# Designing a nanobody against NrdH

Our target was the glutaredoxin-like protein NrdH, from Eubacteriales.

Target sequence: MEKVIVYTSNSCTYCTAVKNYLKQNDVEFEERNVSKPEYRKELINLGFMSVPVLKIGDEVIKGFDINAINNSLGL

Starting nanobody, numbered sequentially rather than by an antibody scheme: QVQLAESGGGLVQPGGSLRLSCSASGGLDSLDGVGWYRQAPGKQRELVASILLKWGPGTNYADSVKGRFTISRDNVEKRVYLEMNNLKPEDTAVYYCNAERGFFDYWGQGTQVTVSS

Every structure and effect described here came from a prediction of the complex, not from measurement.

## CDR1 and CDR3 around target M49, S50 and Y14

We began with G33E, in the binder's CDR1, where the glycine had only grazed target M49. Predicted affinity decreased sharply, and the starting design stayed as our reference, the best design so far. The mutant could not be placed reliably on the target; perhaps a long, charged side chain did not fit beside the methionine.

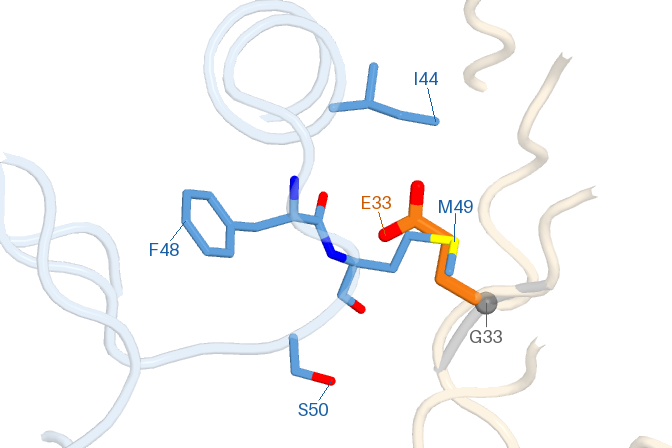
G33E laid onto the earlier design's pose, with the old side chain gray, the new one orange and target I44, F48, M49 and S50 blue. These views use one predicted model apiece and draw its polar contacts as dashes; some don't hold up in repeat predictions, and the text doesn't count them.

Next came F103I in CDR3, where the phenylalanine had rested against target Y14, P52 and G63. Predicted binding was stronger, and this mutant became the reference. The isoleucine kept only target Y14, but binder S50 now met target M49, and binder E100 gained a hydrogen bond to the backbone of target S50. A smaller hydrophobic residue may have let the surrounding interface settle closer.

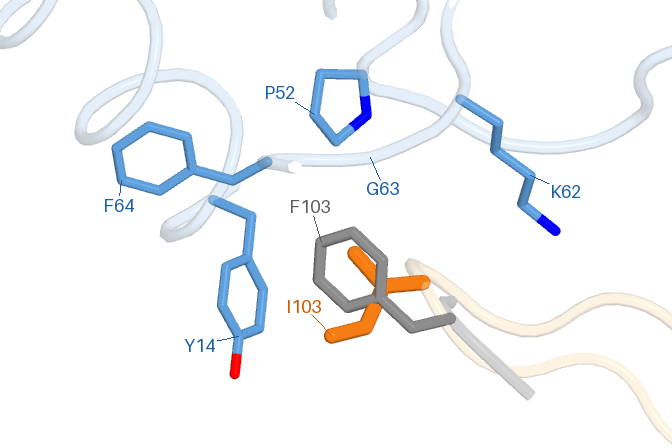
F103I with target Y14, P52, K62, G63 and F64.

I103L+F104G replaced that isoleucine on target Y14 and a phenylalanine that brushed target K62. The result was a predicted loss. Leucine still touched target Y14, while the glycine made no consistent contact. Either the altered branching or a more flexible loop could have been responsible.

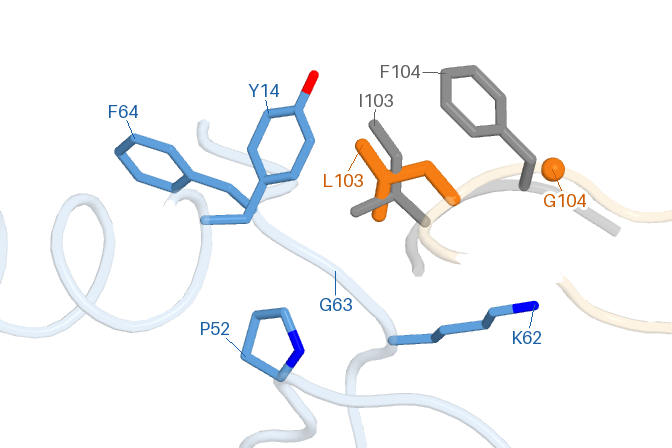
I103L+F104G with target Y14, P52, K62, G63 and F64.

In G102E, we changed a glycine whose backbone hydrogen-bonded to target S50. Predicted affinity stayed about level, so the reference stood. Glutamate kept the same bond, as one might expect when only the binder's backbone is involved.

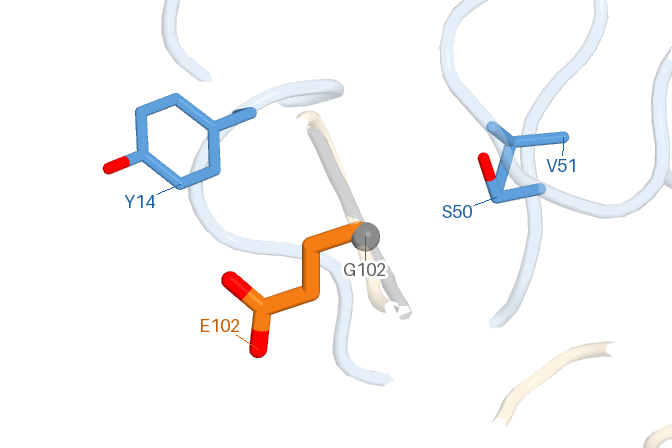
G102E near target Y14, S50 and V51.

Then came E100D+D105S. Binder E100 had lain against target M49, hydrogen-bonded to the backbone of target M49 and S50, and formed a salt bridge with target K62, which binder D105 by now only skimmed. The modelled interaction got stronger, and both replacements joined F103I in the reference. Binder D100 kept the methionine contact, the salt bridge and a hydrogen bond to target S50, and also packed against that serine; binder S105 remained marginal. The shorter acid may have fitted more snugly, but the pair did not reveal which replacement mattered.

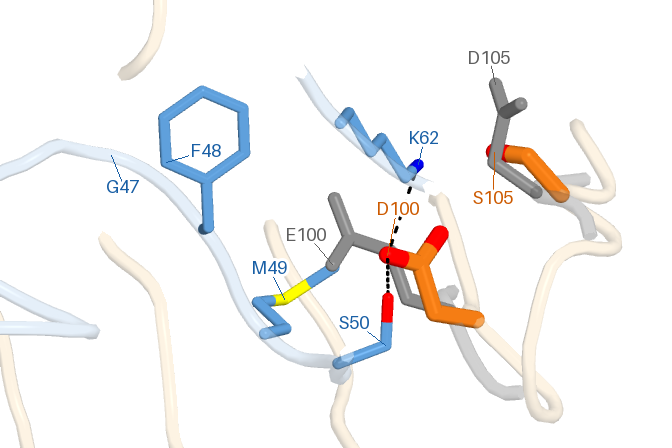
E100D+D105S with target G47, F48, M49, S50 and K62.

## The target's R40 helix and the neighboring loop

T59N took us to CDR2, where the threonine lightly touched target I44 and N45. Predicted binding was essentially unchanged, and the reference kept threonine. Asparagine made the same faint contacts, suggesting that neither polar side chain contributed much.

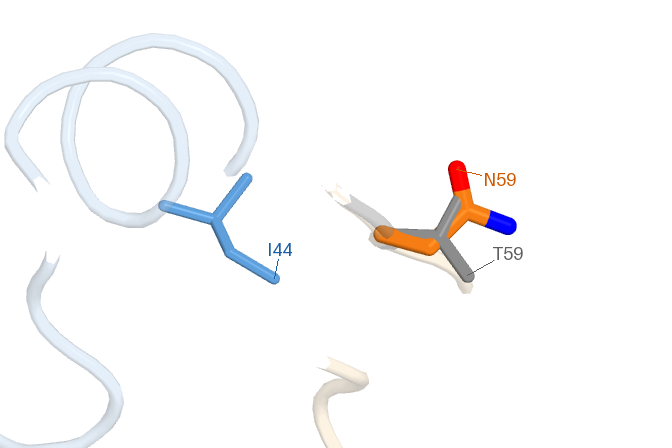
T59N beside target I44.

P57H+G102E changed two residues that hydrogen-bonded through their backbones, to target R40 and S50 respectively. There was no clear predicted gain or loss, and neither replacement was kept. Both bonds survived, and the glutamate also leaned on target Y14, apparently to little net effect.

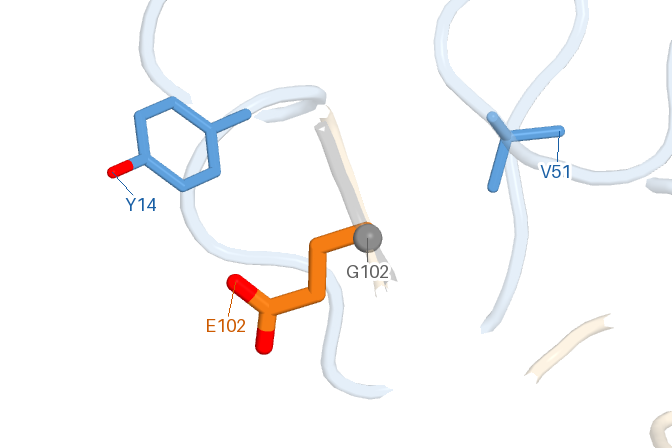
G102E with target Y14 and V51.

What about G102H, at the same glycine bonded to target S50? Predicted affinity hardly moved, leaving the reference as it was. The backbone bond persisted again, so this position seemed fairly indifferent to its side chain.

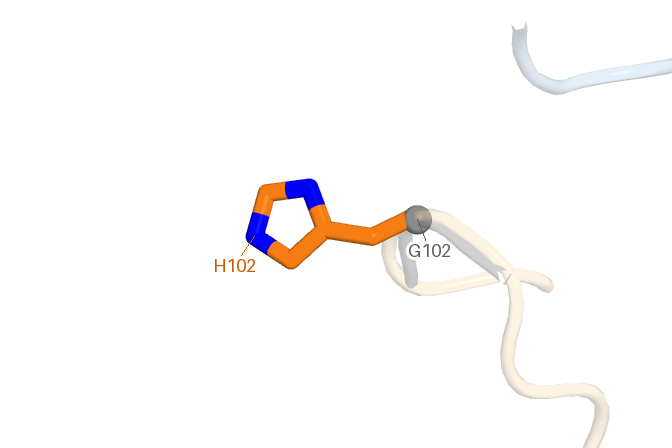
G102H, with no target residue close enough to be drawn.

G56S+T59V replaced a glycine that grazed target R40 and the threonine near target I44 and N45. Predicted binding was much weaker. The serine still grazed target R40 and the valine target I44, but binder W55 left target M49, and binder P57 lost its bond to target R40. The loop may have needed glycine's backbone freedom, although valine could not be excluded, and the lost contacts need not have been the cause.

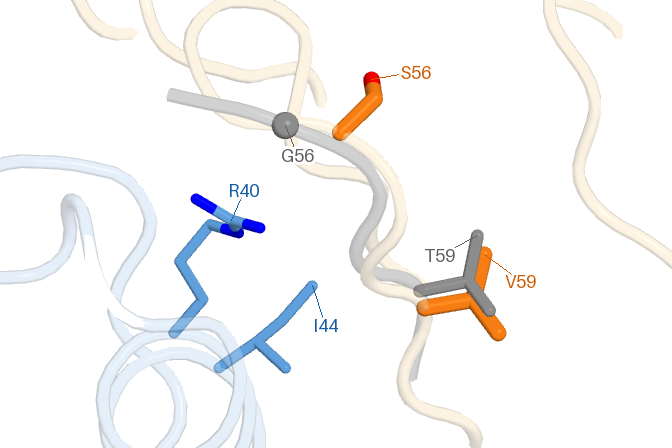
G56S+T59V with target R40 and I44.

D100W exchanged the aspartate that engaged target M49, S50 and K62. Predicted affinity decreased. Tryptophan lay against all three, but without the hydrogen bond or salt bridge. Meanwhile, binder D32 gained a hydrogen bond to target S50, and binder W55 lost target M49. Bulk apparently could not substitute for an acid facing the lysine's positive charge.

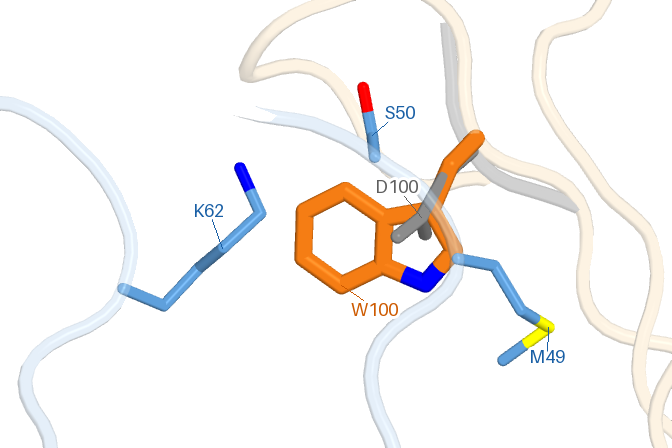
D100W with target M49, S50 and K62.

In G35L+G56Q, the two glycines had made glancing contact with target M49 and R40 respectively. We saw a large predicted loss. No dependable binding arrangement emerged, so crowding near the methionine and distortion of CDR2 both remained possible explanations.

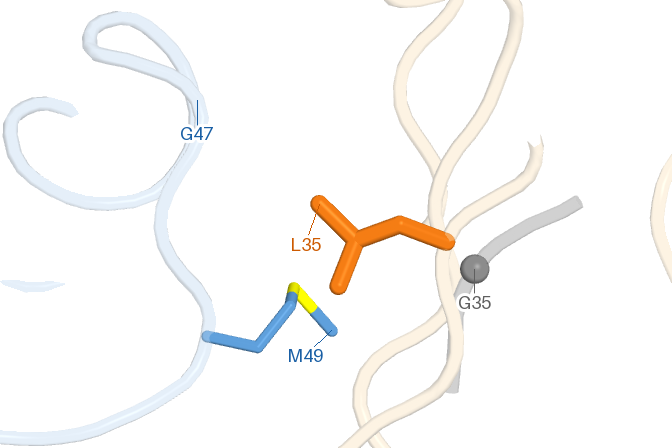
G35L with target G47 and M49.

P57H+G58A replaced the proline bonded to target R40 and a glycine just reaching target I44. The modelled interaction was about as strong as before, and the reference held. Histidine lost the backbone bond, while alanine packed against target I44 and binder T59 gained a backbone bond to target K41. These changes may have offset one another.

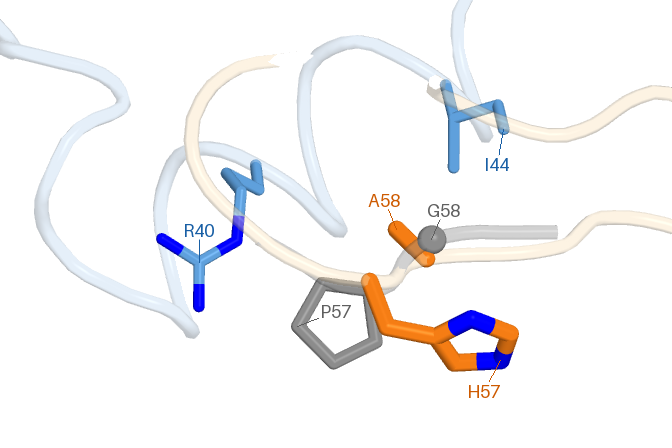
P57H+G58A with target R40 and I44.

G35D changed only the CDR1 glycine that skimmed target M49. Predicted affinity decreased steeply, and the complex had no reliable geometry. Taken with the earlier leucine mutant, this suggested little room for a side chain there, whether oily or charged.

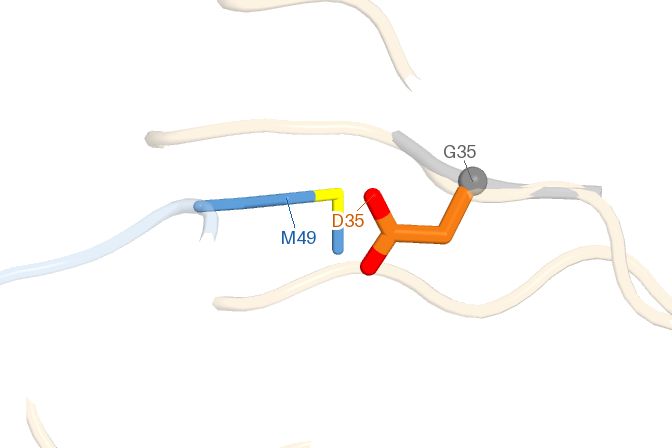
G35D laid onto the earlier design's pose, beside target M49.

## The CDR2 tip and contacts across the interface

G56K+I103L altered the glycine near target R40 and the isoleucine on target Y14. The modelled interaction got far weaker, with no trustworthy placement of the binder. Leucine had reached target Y14 in an earlier mutant, which pointed suspicion toward binder position 56 without isolating it.

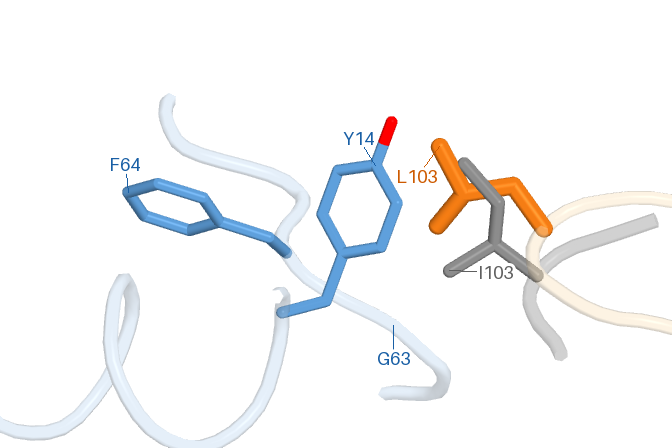
I103L laid onto the earlier design's pose, with target Y14, G63 and F64.

We turned to W55T+P57Y. The tryptophan had contacted target S9, V34, M49, S50 and V51, and both old residues made backbone hydrogen bonds to target R40. The predicted loss was large, and no convincing complex formed in the model. Threonine probably could not fill the space left by the broad indole ring, though tyrosine may have contributed too.

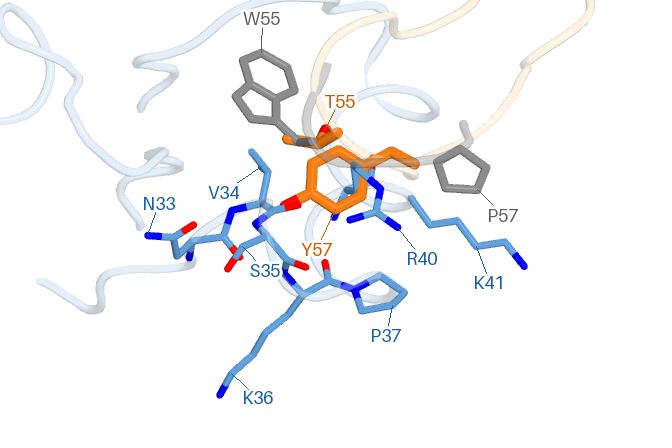
W55T+P57Y laid onto the earlier design's pose, with target residues including V34, S35, R40 and K41.

D32Q+P57L changed an aspartate resting on target S50 and the proline bonded to target R40. Predicted binding came out much weaker. Glutamine kept the serine contact, but leucine had no lasting partner. Binder W55 lost target M49, while binder S105 gained a hydrogen bond to target K62. Since histidine had given up the proline's bond with little effect, that loss alone did not explain the result.

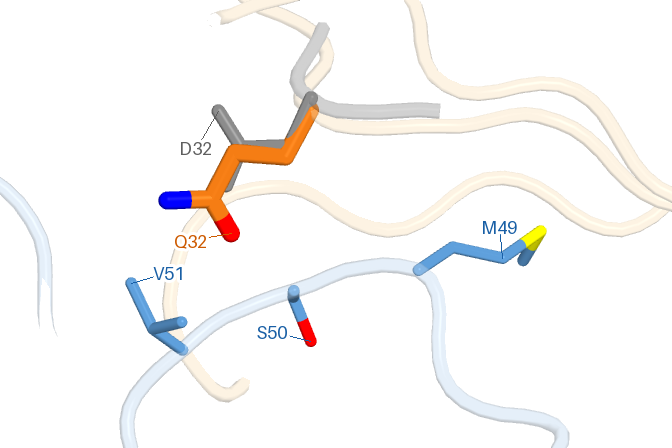
D32Q with target M49, S50 and V51.

G58E+D100E replaced the glycine near target I44 and the aspartate engaging target M49, S50 and K62. Predicted affinity was about the same, so the reference remained. Binder E58 contacted target R40 and K41, forming a salt bridge with the arginine, and binder E100 kept the hydrogen bond and salt bridge of the aspartate. Binder T59 gained a backbone bond to target K41, but binder W55 lost target M49 and binder P57 lost its bond. Gains may have balanced losses; evidently those two contacts were not indispensable.

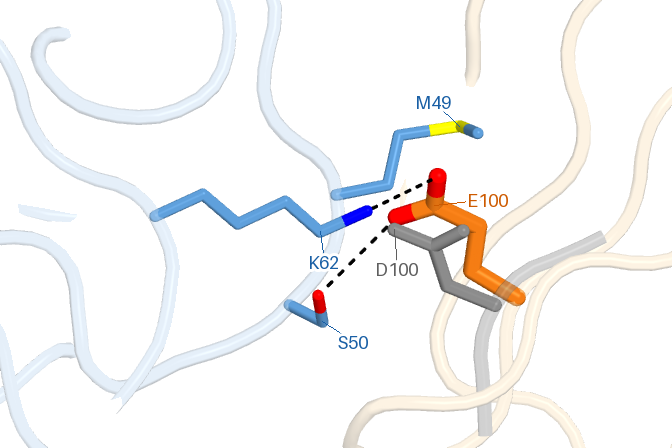
D100E with target M49, S50 and K62.

In G56S+S105D, the old residues had only brushed target R40 and K62 respectively. Predicted affinity decreased greatly, and the binder's position became uncertain. Aspartate at binder position 105 had been compatible with the starting complex, making the loss of glycine the likelier cause.

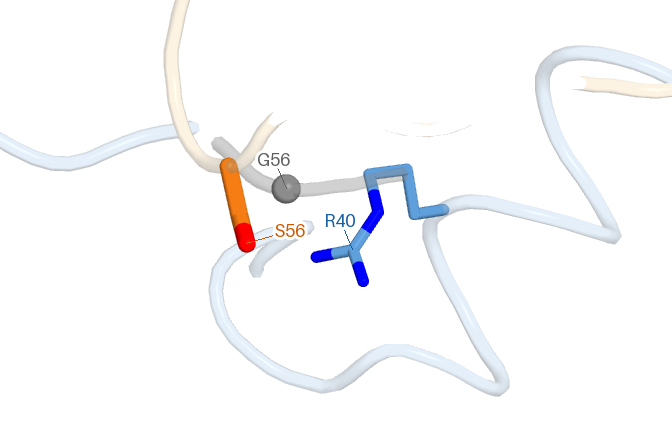
G56S beside target R40.

## The whole interface

The best design was E100D+F103I+D105S, with much stronger predicted binding than the starting nanobody.

Final sequence: QVQLAESGGGLVQPGGSLRLSCSASGGLDSLDGVGWYRQAPGKQRELVASILLKWGPGTNYADSVKGRFTISRDNVEKRVYLEMNNLKPEDTAVYYCNADRGIFSYWGQGTQVTVSS

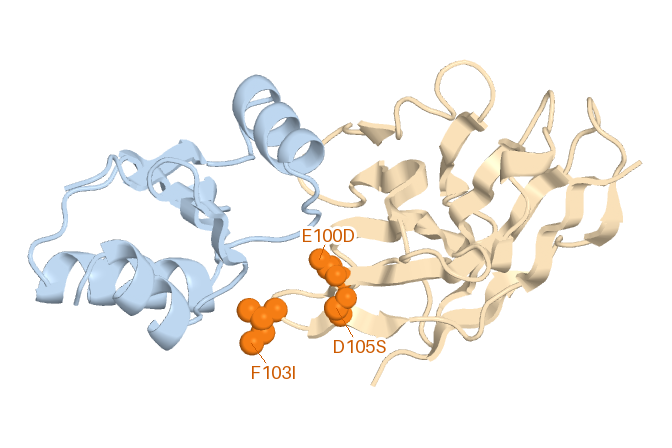
The final complex, with the target pale blue, the binder pale orange and the side chains of E100D+F103I+D105S as orange spheres.

So what did this target want? In CDR3, the predictions favored an acid at binder position 100, packing against target M49, hydrogen-bonding to target S50 and pairing with target K62. The best design used aspartate, together with binder S105, although glutamate also made those contacts. At binder position 103, facing target Y14, isoleucine was favored over phenylalanine.

In CDR2, the predictions appeared to favor a large aromatic residue, binder W55, spanning target S9, V34 and M49 through V51. Binder L52 covered target R40, I44 and M49, binder S50 touched target M49, and framework N60 hydrogen-bonded to the backbone of target I44, though none of these three binder residues was varied. Binder D32 rested on target S50. Binder positions 57 and 102 bonded through their backbones; both tolerated histidine, and 102 also accepted glutamate, without a predicted gain.

As for what to avoid, the predictions disfavored acids in place of binder G33 or G35 beside target M49, and tryptophan in place of the acid at binder position 100. Every mutant replacing binder G56 also showed a large predicted loss, though each carried a second replacement. These three glycines hardly touched the target, yet the predictions favored keeping them all.